# Recognizing a DUF1284 protein with a nanobody

A surface made largely of loops, where aromatic rings lie beside charged side chains and exposed backbone, poses a chemical problem: a binder must cover the nonpolar patches without leaving nearby polar groups buried and unpaired. The target here is a DUF1284 domain-containing protein, possibly a single domain of it, from a Candidatus Bathyarchaeota archaeon. All structures are modeled, and every effect on binding is a prediction rather than a measurement.

Target sequence: MATLKLTNARRARLKAEVSSLRLRGHHLICLNFLKEAFGPRFTELLEDMRKRALSGEEIEVIEGPDEICYACPFFRAGRCLYEEEVADMDRSALEILGLRVGDKVLMEHVRAVLRQKPEELRDFCSDCEFLSTCQPEVEKFLGT

Starting nanobody: EVQLVESGGGLVQAGGSLRLSCVASGITFSSKLMAWYRQPPGNERDWVATIKRDVTAYADSVKGRFTVSRDNAKNTLYLQMNSLEPEDTATYYCWDGKHAIWGQGTLVTVSS

Modelled complex:
């Protein structure tokens, strides 16, 4: 289906449905807290996606790489160089959140769950290589 | 107390080379994520290079000219800078993502 002839209203509605966010497990958590990484282009991507998520755009939980991964400097030849490690992080994140691949969720729900599980959130972040960047945001989020 | 100390900066002519060092104290470097950033005069801090285990990544502006490496036995991170251009003039900072610290920086000035 190369071309659809639609009214502007139908086109806008269809575009919104097709442009739903798709995030792997640990990005459901980390998008809330990672303010910057790897230079301005990657940081702008994070800001844009965070804004979409916080504005109430529906998120599909996926397995494997997402748009953030495609922009990451460690994503090479169609894969993450650390996919095994990152997939373990995804599994841990989804367990904390009580979610599964294929679920549809709002970031508001994700944030509500994380506020009820402060120790689990801190433990999830404790061995992360971006801890120094994220920890102030996590503590601000938790009200400490 | 954890500290990162950068050194090796200075004045160099365009086309020249410098090797920066970052020595950590109060921690032992690991295979964890370390990076170099730079702040040109009057500008924001920019990402330069990252190393995680034995894999490296570089900003487009330095790719092919700069090389990041580490020597865990000496607890030291390195940045080899070749084919320097005036646009590389900046204060260079070592960064350790886990420990929320930045060093004092080392100034590199590249003259035309």
């Amino acid at each position: 289906m190369a071309t659809l002839k639609l009214t502007n209203a139908r086109r806008a509605r269809l575009k919104a449905e097709v442009s739903s966010l798709r995030l792997r497990g640990h990005h459901l958590i980390c998008l809330n807290f990672l303010k910057e990484a790897f230079g301005p282009r990657f940081t702008e991507l994070l800001e844009d996606m965070r804004k979409r998520a916080l504005s109430g755009e529906e998120i599909e939980v996926i397995e494997g790489p997402d748009e953030i991964c495609y922009a990451c400097p460690f994503f090479r030849a169609g894969r993450c160089l650390y996919e095994e490690e990152v997939a373990d992080m995804d599994r841990s994140a989804l367990e904390i959140l009580g979610l599964r691949v294929g679920d549809k969720v709002l970031m508001e729900h994700v944030r509500a769950v994380l506020r009820q599980k402060p120790e689990e959130l801190r433990d999830f972040c404790s061995d992360c290589e971006f801890l120094s960047t994220c920890q102030p945001e996590v503590e601000k989020f938790l009200g400490t | 107390e954890v500290q990162l100390v950068e050194s090796g900066g200075g004045l160099v002519q365009a086309g020249g080379s410098l090797r920066l060092s970052c020595v950590a104290s109060g921690i032992t470097f690991s295979s964890k994520l370390m990076a170099w950033y730079r702040q040109p005069p009057g500008n924001e801090r920019d990402w330069v290079a990252t190393i995680k285990r034995d894999v490296t990544a570089y900003a487009d502006s330095v790719k092919g000219r700069f090389t990041v490496s580490r020597d865990n036995a000496k607890n030291t991170l390195y940045l080899q800078m070749n084919s320097l251009e005036p646009e590389d003039t900046a204060t260079y900072y070592c960064w350790d993502g886990k420990h929320a610290i930045w060093g004092q920086g080392t100034l590199v000035t590249v003259s035309s």

Numbering is sequential along each chain, with no antibody scheme applied. Mutations always belong to the nanobody. Each candidate is compared with the parent sequence, the best design so far. The starting nanobody has no reliably modeled binding pose.

## 1. T50W + R53Y

This pair is predicted to be neutral. Two aromatic side chains in CDR2 replace a small polar residue and a cation, but the nanobody still finds no definite position on the target. There are no contacts to interpret, and the parent sequence stands.

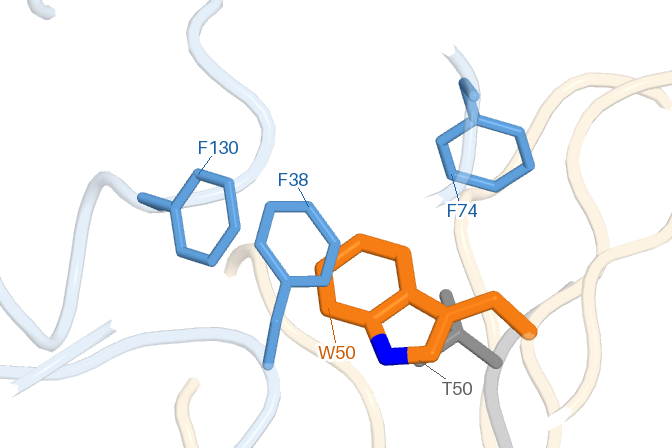
T50W is shown near target F38, F74 and F130, with the old side chain gray, the new one orange and target residues blue. Dashes in these pictures mark polar contacts in a single prediction; the text goes by what most predictions agree on, which may be fewer bonds.

## 2. L33M + K52Y + A57V

The candidate outperforms the start in silico and becomes the parent sequence. A defined interface appears. In CDR1, M33 lies against target E129 and F130, and its backbone hydrogen-bonds to E129. In CDR2, V57 meets target P73 and F74, while Y52 rests on target F74, Y82 and E129, with hydrogen bonds to E85 and, through its backbone, to Y82.

Tyrosine plausibly suits this mixed pocket by offering a ring to the aromatics and a hydroxyl to the carboxylate, although the three mutations share the credit.

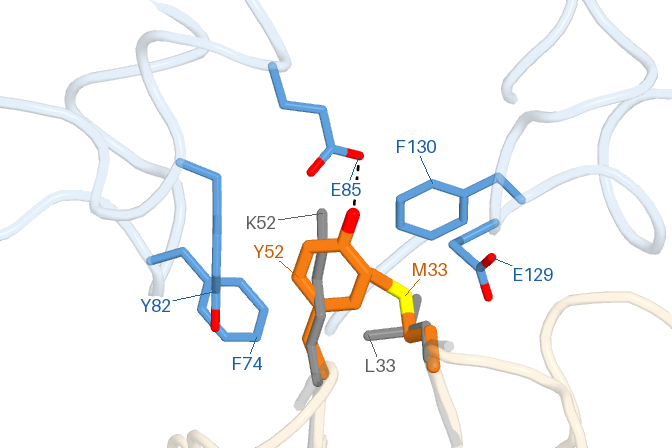
K52Y and L33M are shown with target F74, Y82, E85, E129 and F130.

## 3. M33Y + Y52F

The predicted effect is strongly negative, and the mutations are discarded. The model no longer places the nanobody reliably. F52 lacks the hydroxyl that reached target E85, and Y33 puts a rigid ring where flexible methionine fitted against target E129 and F130. Either could be responsible.

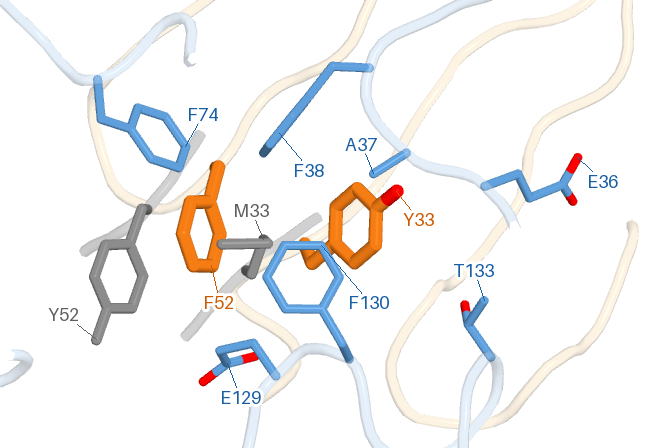
Y52F and M33Y are shown with target residues including F38, F74, E129 and F130.

## 4. Y52V + V57M + G97L

These mutations are computed to be highly unfavorable and are dropped. Again the pose becomes uncertain. V52 has neither ring nor hydroxyl, and M57 lengthens the side chain facing target P73 and F74. In CDR3, leucine adds bulk where the G97 backbone hydrogen-bonded to target L131 and S132. Their separate costs are unknown.

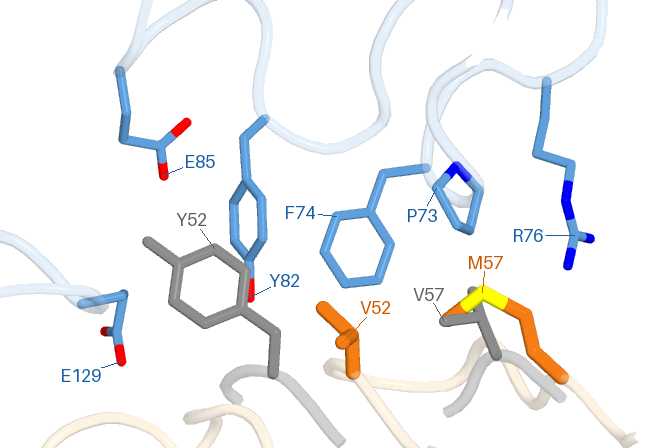
Y52V and V57M are shown with target P73, F74, R76, Y82, E85 and E129.

## 5. S31G + R53K

This pair is predicted to be beneficial and is carried forward. K53 keeps arginine's salt bridge to target E85 and also lies against target Y82, perhaps because its slimmer chain fits beside the ring. G31 gives up only a glancing contact with target E129.

Neighbors adjust too. Nanobody K32 releases target E129, and Y52 settles against target E85. Nanobody K98 exchanges a hydrogen bond to the target D127 backbone for a salt bridge with that residue, and pairs its backbone with that of E129. The gain may be spread across these changes.

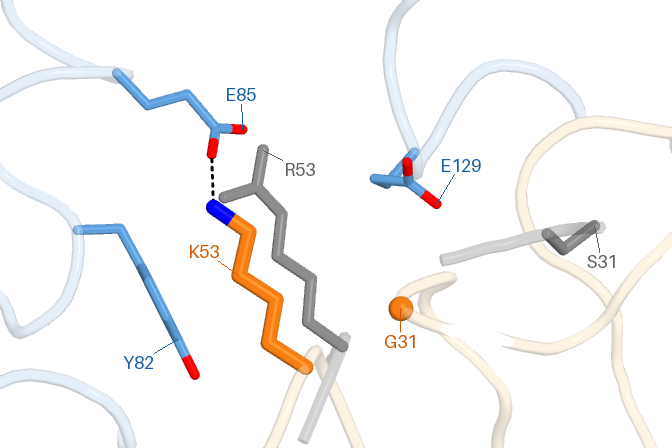
R53K and S31G are shown with target Y82, E85 and E129.

## 6. M33S + T50P

The candidate underperforms in silico, so the parent sequence stays. S33 still touches target E129 but loses both the backbone hydrogen bond and the contact with target F130. P50 trades target F38 for P73 while keeping F74.

The nanobody shifts, and its framework W47 leaves target F38 and G39. New contacts, from nanobody Y37 to target F38 and from K32 to target E129, apparently do not compensate.

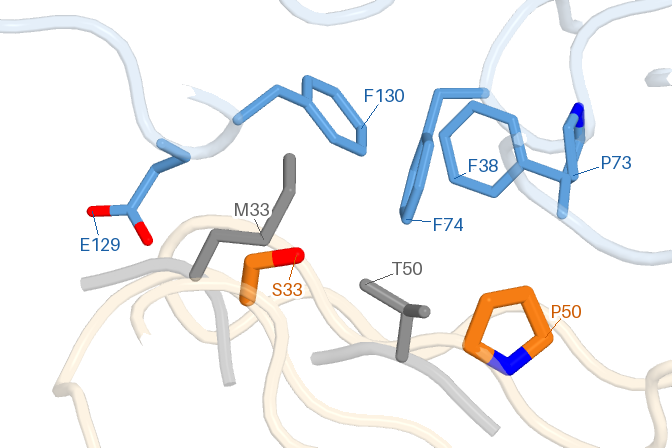
M33S and T50P are shown with target F38, P73, F74, E129 and F130.

## 7. G97T + A100D

The predicted effect is strongly positive, making this the new parent sequence. T97 keeps a backbone hydrogen bond to target S132 and gives up glycine's backbone pairing with target L131 and S132, while its hydroxyl bonds to the target E129 backbone. D100 touches target S132 much as alanine did.

Elsewhere, framework D60 gains a salt bridge to target R41 and K98 leans on target E129, while T50 and W95 lose contact with target F74 and F130, respectively. A small hydroxyl-bearing residue is a reasonable match for exposed backbone, but neither mutation is tested alone.

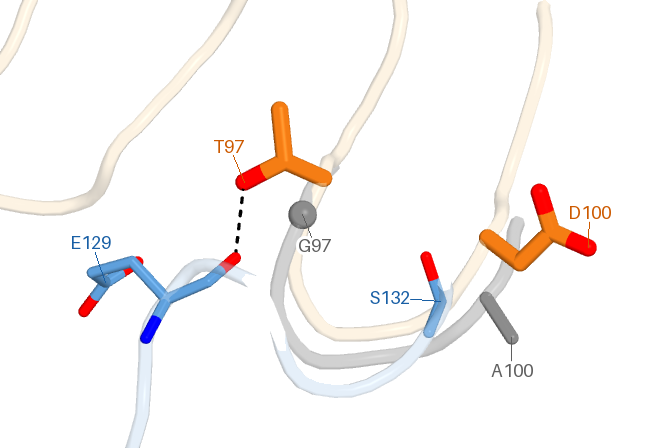
G97T and A100D are shown with target E129 and S132.

## 8. V55I + D100S

This combination is predicted to be severely deleterious and is not kept. I55 adds target Y82 to valine's contacts with F74 and L81. S100 adds a backbone hydrogen bond to target S132, and T50 regains target F74. These gains do not explain the decline, though crowding at 55 or the lost charge at 100 might.

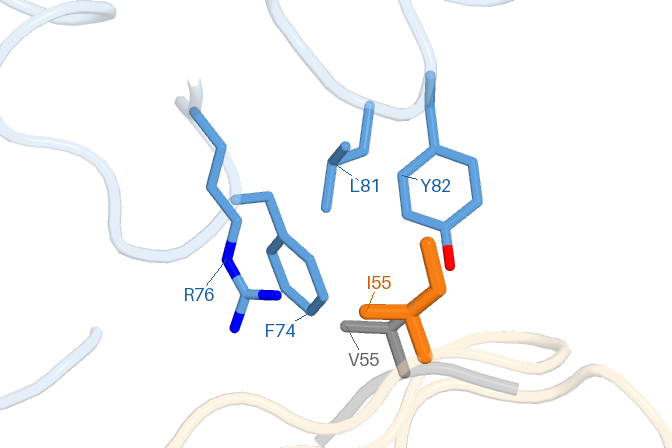
V55I is shown with target F74, R76, L81 and Y82.

## 9. T50N + K98N

The candidate underperforms badly in silico and is set aside. No dependable pose remains. In the parent sequence, K98 stretches along target D127, E129 and L131, pairing its backbone with E129 and S132, while T50 touches target F38. Asparagine lacks lysine's reach and charge as well as threonine's methyl group, so either site may suffer.

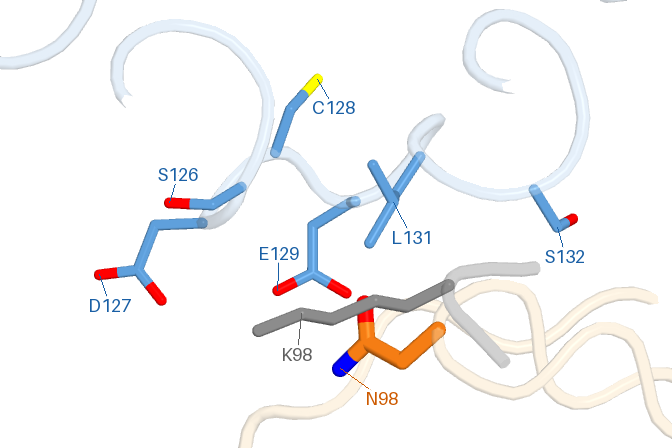
K98N, laid onto the parent sequence's pose, is shown with target S126, D127, C128, E129, L131 and S132.

## 10. K53W + T56E

The pair is computed to be very unfavorable, leaving the parent sequence unchanged. W53 cannot form the salt bridge to target E85 and only grazes target Y82. Nanobody Y52 also loses its packing against E85, although M33 gains target F74. Since E56 preserves the backbone hydrogen bond to target R76, the lost cation is the likelier cause.

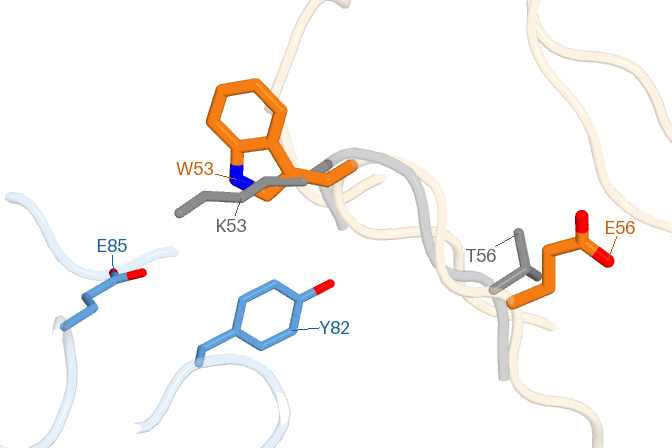
K53W and T56E are shown with target Y82 and E85.

## 11. Y52Q + T97I

The predicted effect is sharply negative, and neither mutation is retained. Q52 holds on to target F74 and Y82 but loses E85 and E129. I97 touches target F130 yet has no hydroxyl for the E129 backbone. Two side-chain hydrogen bonds thus disappear, and the added nonpolar contacts, including T50 with target F74, seem a poor exchange.

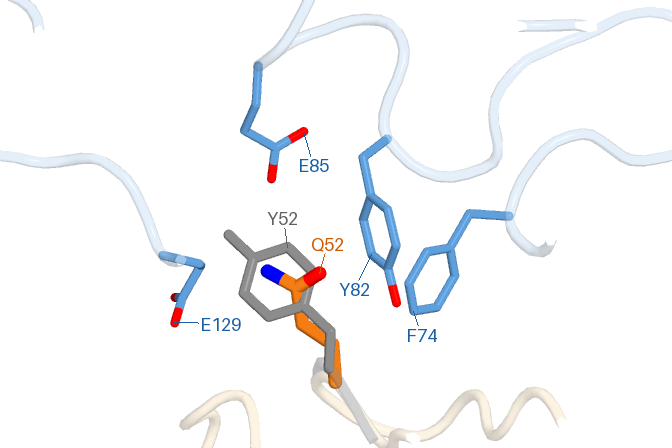
Y52Q is shown with target F74, Y82, E85 and E129.

## 12. F29I + T56G

This candidate outperforms the parent sequence in silico and replaces it. Position 29 in CDR1 has no lasting target contact before or after, and G56 makes the same backbone hydrogen bond to target R76 as threonine. The contacts leave the gain unexplained; a change in loop conformation is one possibility.

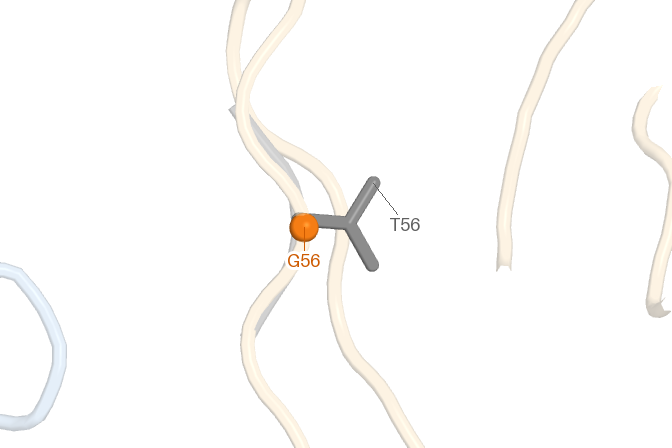
T56G is shown, with no target residue close enough to be drawn.

## 13. M33I + Y52N

These mutations are predicted to be strongly deleterious and are rejected. I33 reproduces methionine's contacts, whereas N52 keeps target F74 and Y82 but loses E85 and E129. Nanobody G56 also loses its bond to target R76, and K98 leaves target L131. As with glutamine, the pattern suggests that an amide cannot span the pocket that tyrosine fills.

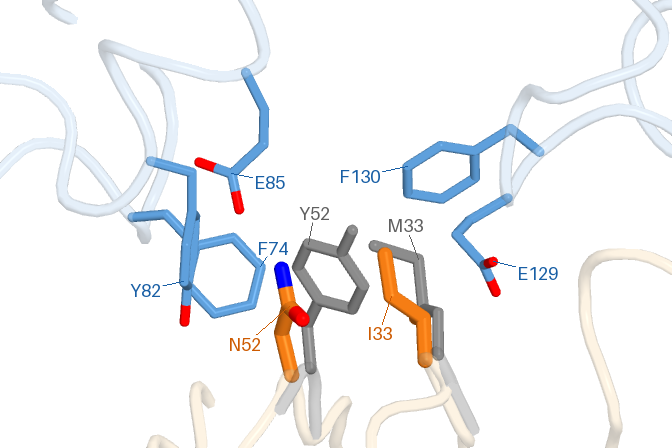
Y52N and M33I are shown with target F74, Y82, E85, E129 and F130.

## 14. T97F + D100W

The candidate is computed to be markedly unfavorable and is not adopted. F97 gains target F130 and backbone pairing with S132, but forfeits the hydrogen bond to the E129 backbone. W100 spreads over target S132, T133 and P136, with a backbone hydrogen bond to S132, and T50 regains target F74. The extra contact may not repay the loss of a hydroxyl and a charge.

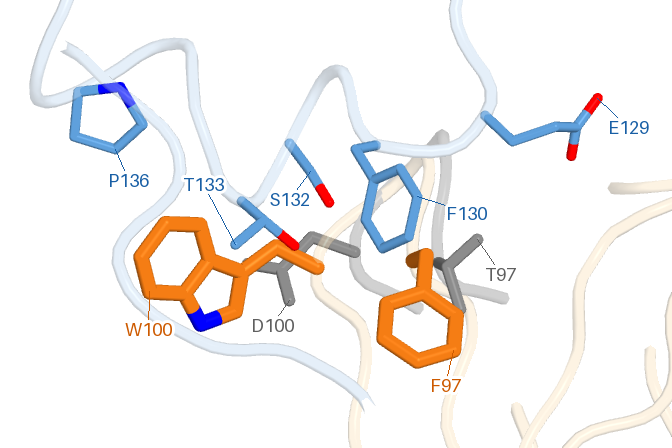
T97F and D100W are shown with target E129, F130, S132, T133 and P136.

## 15. W95S + D100L

The predicted effect is large and negative, so the parent sequence holds. S95 gives up tryptophan's faint contact with target S132 and T133, L100 touches S132 as aspartate did, and G56 loses its bond to target R76. Such modest changes hardly explain the result. W95 may support the shape of CDR3, or the charge at 100 may matter.

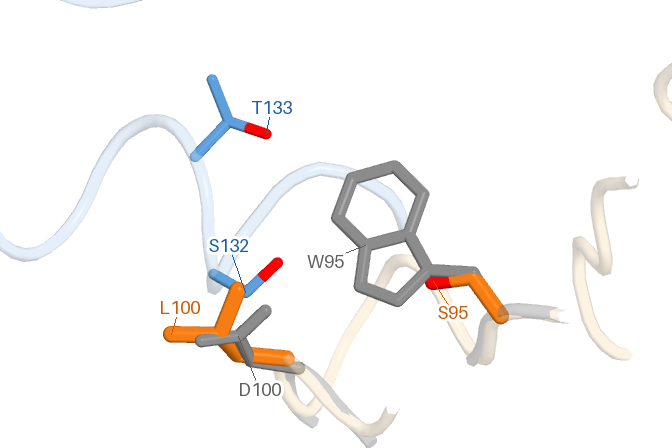
D100L and W95S are shown with target S132 and T133.

## The resulting design

Candidate 12 is the best overall. It far outperforms the start in silico and has a confidently modeled interface, carrying F29I + S31G + L33M + K52Y + R53K + T56G + A57V + G97T + A100D.

Final sequence: EVQLVESGGGLVQAGGSLRLSCVASGITISGKMMAWYRQPPGNERDWVATIYKDVGVYADSVKGRFTVSRDNAKNTLYLQMNSLEPEDTATYYCWDTKHDIWGQGTLVTVSS

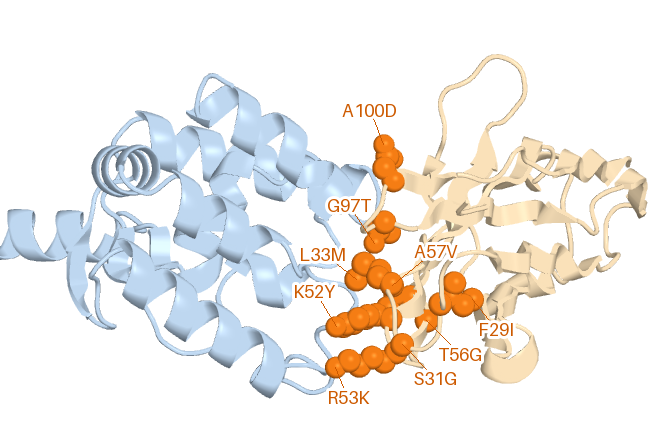
The final complex is shown with the target pale blue, the nanobody pale orange and side chains that differ from the start as orange spheres.

## What the target asks of a binder

In CDR2, the predictions favor tyrosine at 52, bridging target F74 and Y82 to E85, with a cation at 53, preferably lysine, pairing with the same glutamate. Compact valines at 55 and 57 cover target P73, F74 and L81, while position 56 reaches target R76 through backbone alone.

Along the target loop around E129, they favor flexible M33, hydroxyl-bearing T97 and long K98, with acidic D100 beside target S132. Nanobody W47 and T50 cover target F38, and D60 pairs with target R41.

The predictions disfavor replacing Y52, removing the charges at 53, 98 or 100, and placing large hydrophobic residues at 97. Because mutations always come in groups, each preference is an inference. Added contact alone is a poor guide here: the favored designs combine nonpolar packing with well-placed polar partners.